Side-chain substitutions in a minibinder against a DUF4286 protein

The target was a DUF4286 domain-containing protein from the Bacteroidota/Chlorobiota group, possibly one domain of a longer chain. Its site consisted mainly of beta strands, with neighboring loops and helical residues.

Target sequence: MVLYNVTVGIDIDVEEEWLNWMREHHIPAVMNTGMFIEHKIFKVLSQEEEQSVSYSIQYFAENIDKVVEYLNSYAPPLVEAHRARYKDRHVAFRTLLEEVQ

Starting minibinder, 67 residues: SEEERRLVQREFSKLRVKVLKILRKRKELGDDKWKKLARKEFDKFQKKYGEFSGFVIRLYPLLDEIQ

All structures and outcomes described here were predicted by computation, and none was measured in an experiment. Each mutant was made from the best design so far, called the baseline, and compared with it. The starting design, which could not be placed on the target with confidence, was the first baseline.

According to the prediction, V19Y/P61E made the binder worse at holding the target. The substitutions put a large aromatic ring in the binder's first helix and an acidic side chain in its strand. Neither this mutant nor the starting design had a reliable pose, so contacts could not explain the decline. Both substitutions were dropped.

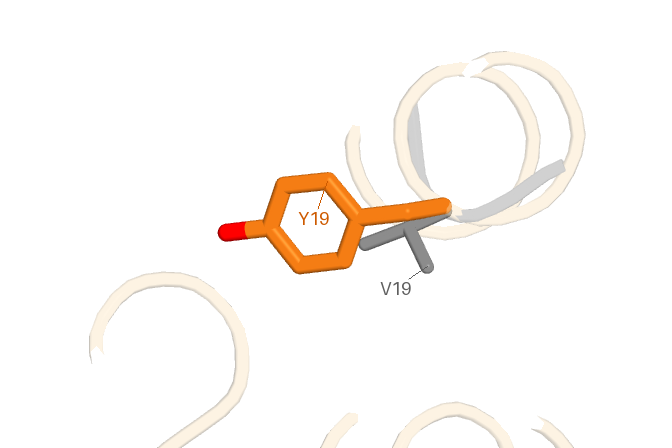
V19Y, with the old binder laid onto the new pose, the old side chain gray and the new one orange; target residues, blue in close-ups, are too distant to be drawn here. Dashes in these pictures mark polar contacts in a single prediction; the discussion ignores those that don't recur across predictions.

The R16Q/E65Y pair boosted predicted affinity, and this mutant became the baseline. The binder now had a defined pose. In its first helix, Q16 hydrogen-bonded to target T7 and S56 and rested against T7. In its terminal loop, Y65 lay against target L71, V79 and R94 and made a backbone hydrogen bond to R94. A neutral amide suits small hydroxyl-bearing partners, and an aromatic ring can cover nonpolar surface better than glutamate. Either could have helped, but their effects were not separated.

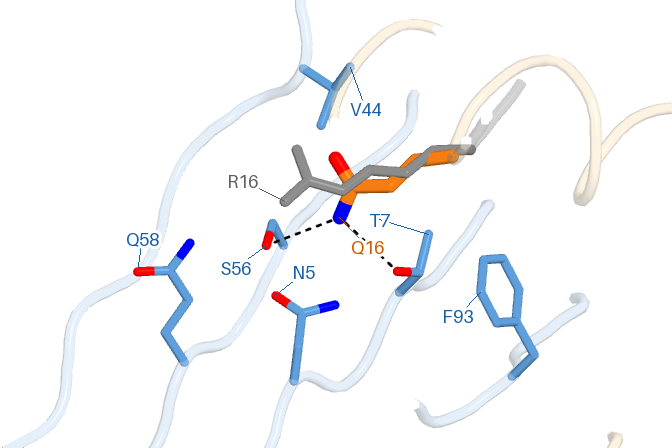
R16Q with target N5, T7, V44, S56, Q58 and F93.

Incorporating L20R was predicted to reduce affinity sharply. From the first helix, binder L20 had covered a largely nonpolar patch formed by target T7, V8, G9, V91 and F93. With arginine there, the binder had no dependable placement, probably because the patch could not accommodate a long, charged side chain. Leucine stayed.

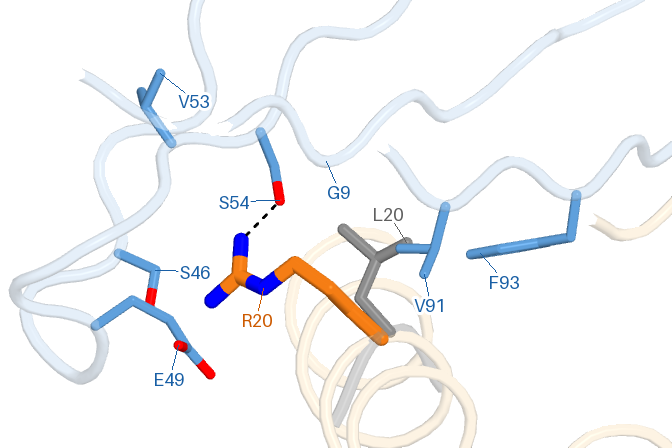
L20R with target G9, S46, E49, V53, S54, V91 and F93.

In the prediction, F42Y made the binder far worse at holding the target. Binder F42, in the second helix, had pressed against target F93 and T95, whereas the mutant's pose was uncertain. Tyrosine adds only a hydroxyl, which suggested that this spot lacked either room or a hydrogen-bonding partner for it. The baseline was unchanged.

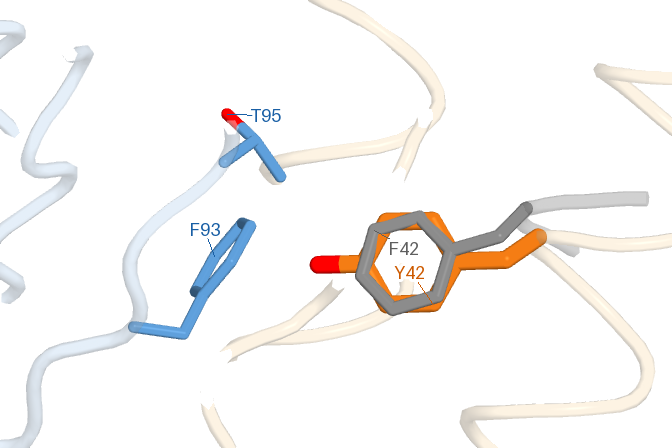
F42Y beside target F93 and T95.

The R6K/V19I pair left computed affinity about the same. Both positions lay in the binder's first helix. Neither arginine nor lysine at position 6 touched the target consistently, and I19 met target F93 as valine had, so the extra carbon appeared tolerable. Elsewhere, binder R58 lost its packing against target V100. The pair was not carried forward.

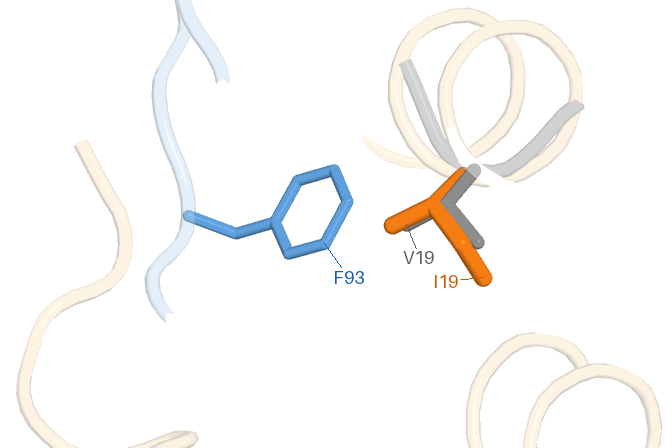
V19I beside target F93.

Incorporating R24H greatly reduced modelled affinity. Binder R24, in the first helix, had formed a salt bridge with target D11, hydrogen-bonded to S52 and leaned on V91. Histidine is shorter and mostly uncharged, so it probably could not supply the same combination of reach and polar bonding. The mutant lacked a reliable pose and was set aside.

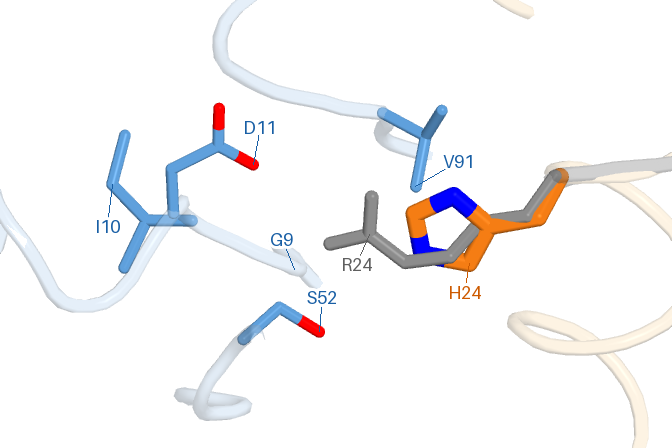
R24H with target G9, I10, D11, S52 and V91.

According to the prediction, Y60M left the binder about as good at holding the target as before. At this strand position, both residues made a main-chain hydrogen bond with target L96 and packed against it, suggesting that the aromatic ring was dispensable. Binder Q16 also exchanged its hydrogen bond to target S56 for one to target N5. With no clear gain, Y60 was retained.

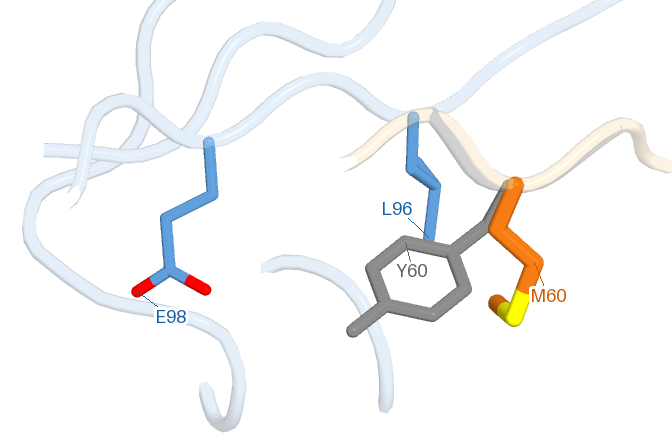
Y60M beside target L96 and E98.

The P61V substitution severely compromised predicted affinity. Binder P61, in the strand, had only grazed target R94 and T95, yet replacing it left the pose unresolved. Such light contact did not explain the loss. Proline restricts the backbone and may have held the strand in a shape suited to the target. It remained in the baseline.

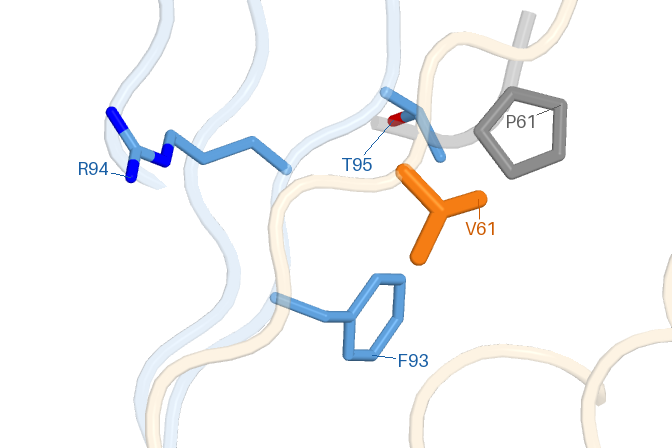
P61V with target F93, R94 and T95.

Incorporating R24G/L59Q was expected to reduce affinity by a wide margin. Glycine removed the helix side chain that had reached target D11, S52 and V91. In the binder's strand, polar glutamine replaced a leucine that had nestled against target T95 and L97. The mutant had no trustworthy pose and was discarded. The R24H result made position 24 a plausible cause, but L59Q could also have contributed.

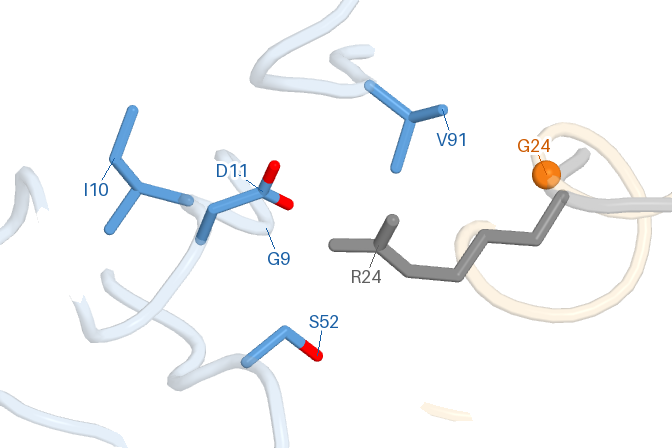
R24G, with the mutant laid onto the earlier design's pose, near target G9, I10, D11, S52 and V91.

As modelled, V19L made the binder much worse at holding the target. Binder V19 had contacted target F93, and with leucine the complex was no longer well defined. Isoleucine, which is the same size as leucine, had been tolerated here, so shape was the likelier explanation. Valine and isoleucine branch next to the backbone, whereas leucine carries its bulk farther out. Valine was kept.

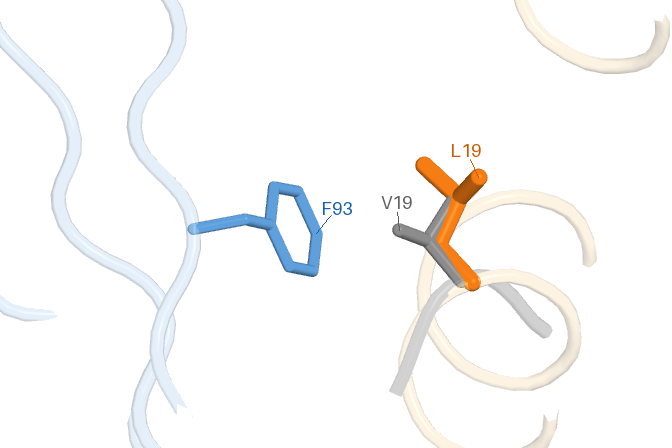
V19L beside target F93.

The V56S substitution greatly boosted predicted affinity and joined R16Q/E65Y in the baseline. In the binder's strand, V56 had both packed against target V100 and shared a main-chain hydrogen bond with it. Serine kept the bond and gave up the packing. Meanwhile, binder I57 gained contact with target E99, and binder L59 lost contact with target L97. A small polar residue may have let the strand settle more favorably, although these modest shifts did not account for the size of the gain.

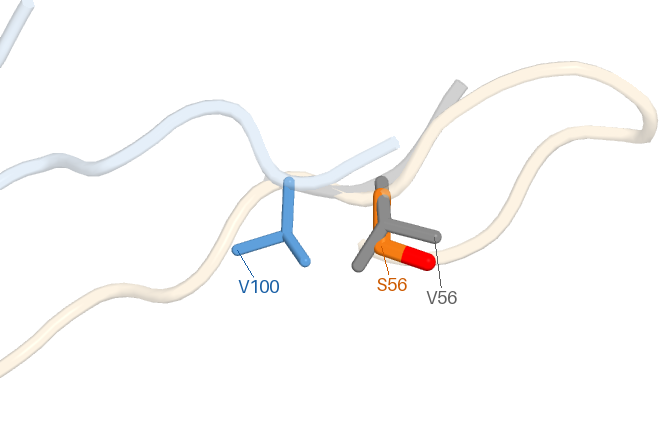
V56S beside target V100.

Incorporating Q16K/L62H caused a steep fall in computed affinity. Binder Q16 had hydrogen-bonded to target T7 and S56. Binder L62, in the loop after the strand, had packed against target Y4, R94 and L96 and bonded to the backbone of R94. The mutant could not be placed reliably and was dropped. A charge in place of the amide, a polar ring in place of leucine, or both may have been responsible.

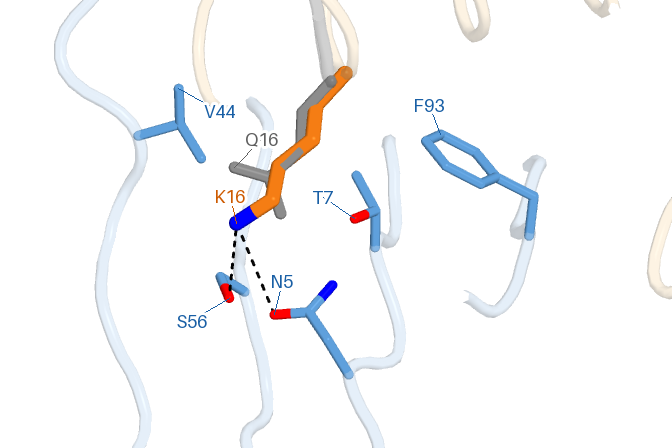
Q16K with target N5, T7, V44, S56 and F93.

According to the prediction, R5Y/V19F made the binder far worse at holding the target. In the first helix, tyrosine removed the charge that had paired binder R5 with target E99, while phenylalanine added bulk where binder V19 had met target F93. The pose became uncertain. Crowding at position 19 would fit the V19L result, but the lost salt bridge could also have mattered. Neither substitution was kept.

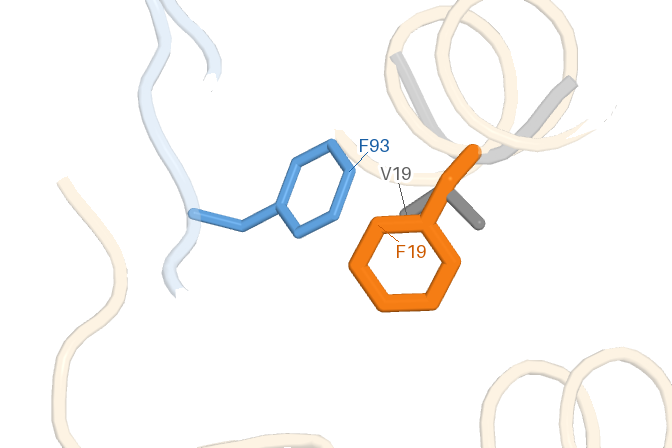
V19F beside target F93.

The R24I/I57H pair heavily compromised modelled affinity. In this baseline, binder R24 formed its salt bridge with target E49 while still contacting S52 and V91, and binder I57 lay against target E99. Isoleucine at position 24 could offer none of arginine's polar bonds, and histidine changed the shape and polarity of the strand residue. Either might explain why no dependable pose emerged. The baseline stood.

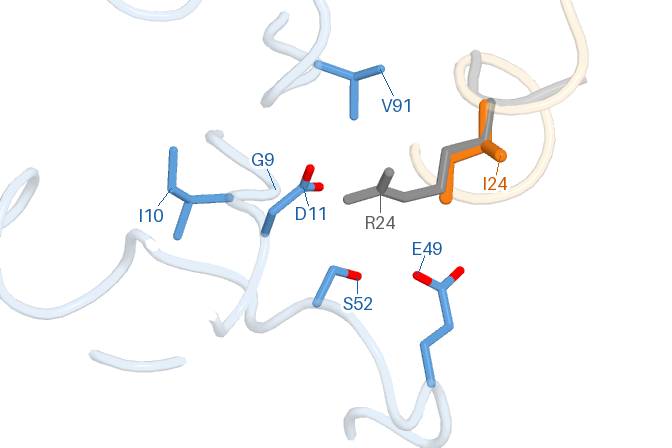
R24I, with the mutant laid onto the earlier design's pose, near target G9, I10, D11, E49, S52 and V91.

Incorporating I66V boosted predicted affinity, and the substitution was carried forward. In the binder's terminal loop, valine kept isoleucine's contact with target F93. Elsewhere, binder Q16 gained a hydrogen bond to target N5, and binder L59 and Q67 gained packing against target T95 and V79, respectively. Binder F42 lost contact with target T95, as did binder L62 with target Y4. Trimming a carbon may have allowed the interface to seat more comfortably.

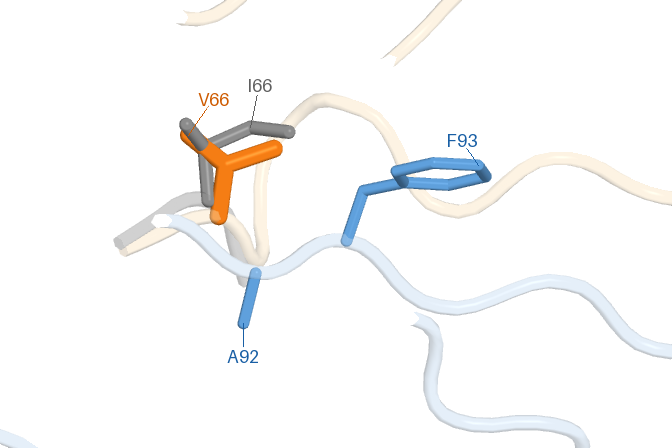
I66V beside target A92 and F93.

In the prediction, R58W/V66Y left the binder much less able to hold the target. Binder R58 had paired its backbone with that of target E98, and binder V66 had sat against target F93. With large aromatic residues at both positions, the placement was unreliable. Crowding at position 66 would agree with the benefit of shrinking it, although the tryptophan could not be ruled out as a cause. Both were rejected.

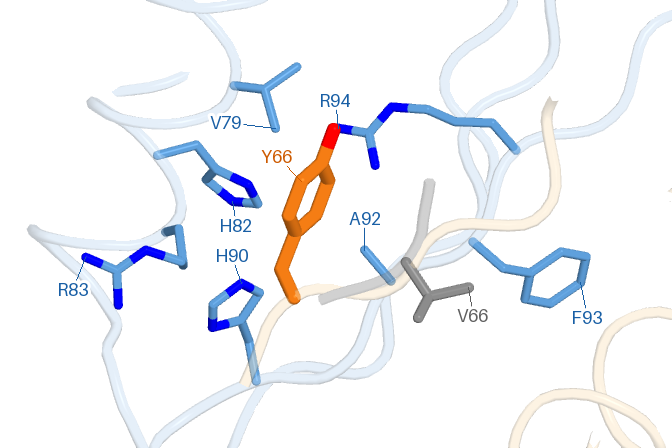
V66Y, with the mutant laid onto the earlier design's pose, near target V79, H82, R83, H90, A92, F93 and R94.

The V17Y/Q67F pair severely compromised computed affinity and was not adopted, although the mutant kept a defined pose. In the first helix, binder V17 had only brushed target V44 and S46, while Y17 hydrogen-bonded to the backbone of target E48 and E49 and packed against E48. At the binder's end, Q67 had hydrogen-bonded to target H82, H90 and R94 and packed against V79, R83, H90 and A92. F67 kept the main-chain bond with target A92, made a backbone bond to R94 and lay against R83 and V91, but its ring could not replace the amide's hydrogen bonds.

The changes spread across the interface. Binder R24 gained a salt bridge with target D11 and a bond to the backbone of target G9, and binder S56 gained packing against target V100. Binder F55 and I57 lost contact with target E99, and binder Y65 with target L71. Losing the polar network around Q67 plausibly outweighed the new contacts, though neither substitution was tried alone.

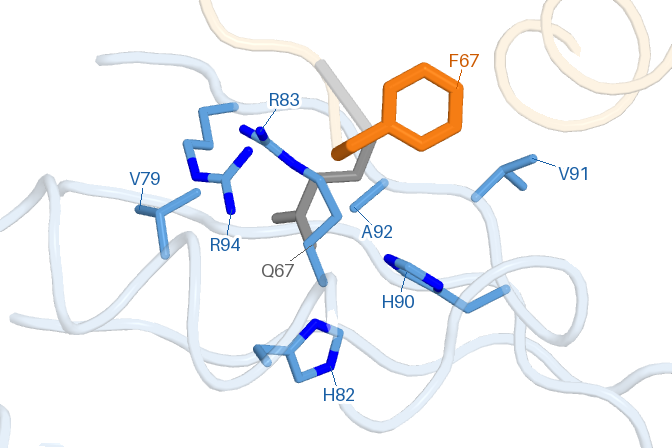
Q67F with target V79, H82, R83, H90, V91, A92 and R94.

The best design overall carried R16Q/V56S/E65Y/I66V. It was predicted to bind far better than the starting design, and its interface was modelled with confidence.

Final sequence: SEEERRLVQREFSKLQVKVLKILRKRKELGDDKWKKLARKEFDKFQKKYGEFSGFSIRLYPLLDYVQ

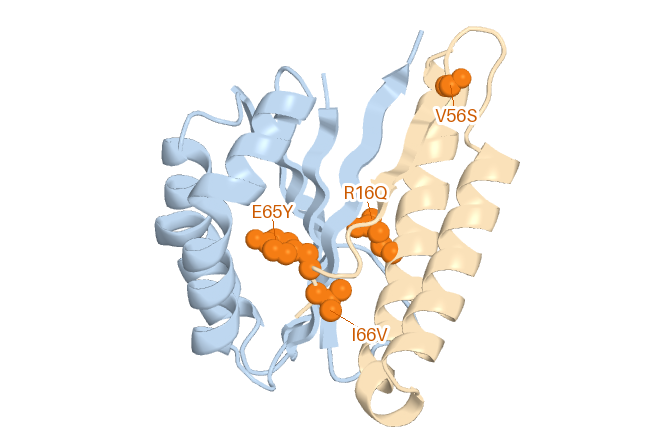
The whole final complex, with the target pale blue, the binder pale orange and the side chains of R16Q/V56S/E65Y/I66V as orange spheres.

Taken together, the predictions favored a binder that surrounded target F93 and its neighbors with closely fitted nonpolar side chains: V19, L20, L23, F42 and V66. Position 19 accepted valine or isoleucine, and position 66 did better with valine than with isoleucine. Alongside this cluster, binder positions 56, 58, 60 and 62 paired their backbones with target V100, E98, L96 and R94. Here the predictions favored small, polar serine at 56, accepted tyrosine or methionine at 60, and preferred proline to valine at 61.

Around that core, the favored design had arginine at 24 reaching target S52 and V91, a neutral amide at 16 facing target N5 and T7, tyrosine at 65 covering target L71 and V79, and glutamine at 67 bonding to target H82, H90 and R94. The evidence for positions 16, 65 and 67 came only from paired substitutions. Binder R5 and K21 added salt bridges to target E99 and E48.

The clearest things to avoid, according to the predictions, were leucine at binder position 19, a positive charge at 20, histidine at 24, an added hydroxyl at 42 and valine at 61. Aromatic rings at 19, 66 and 67 also appeared unfavorable, with less certainty because each came with another substitution.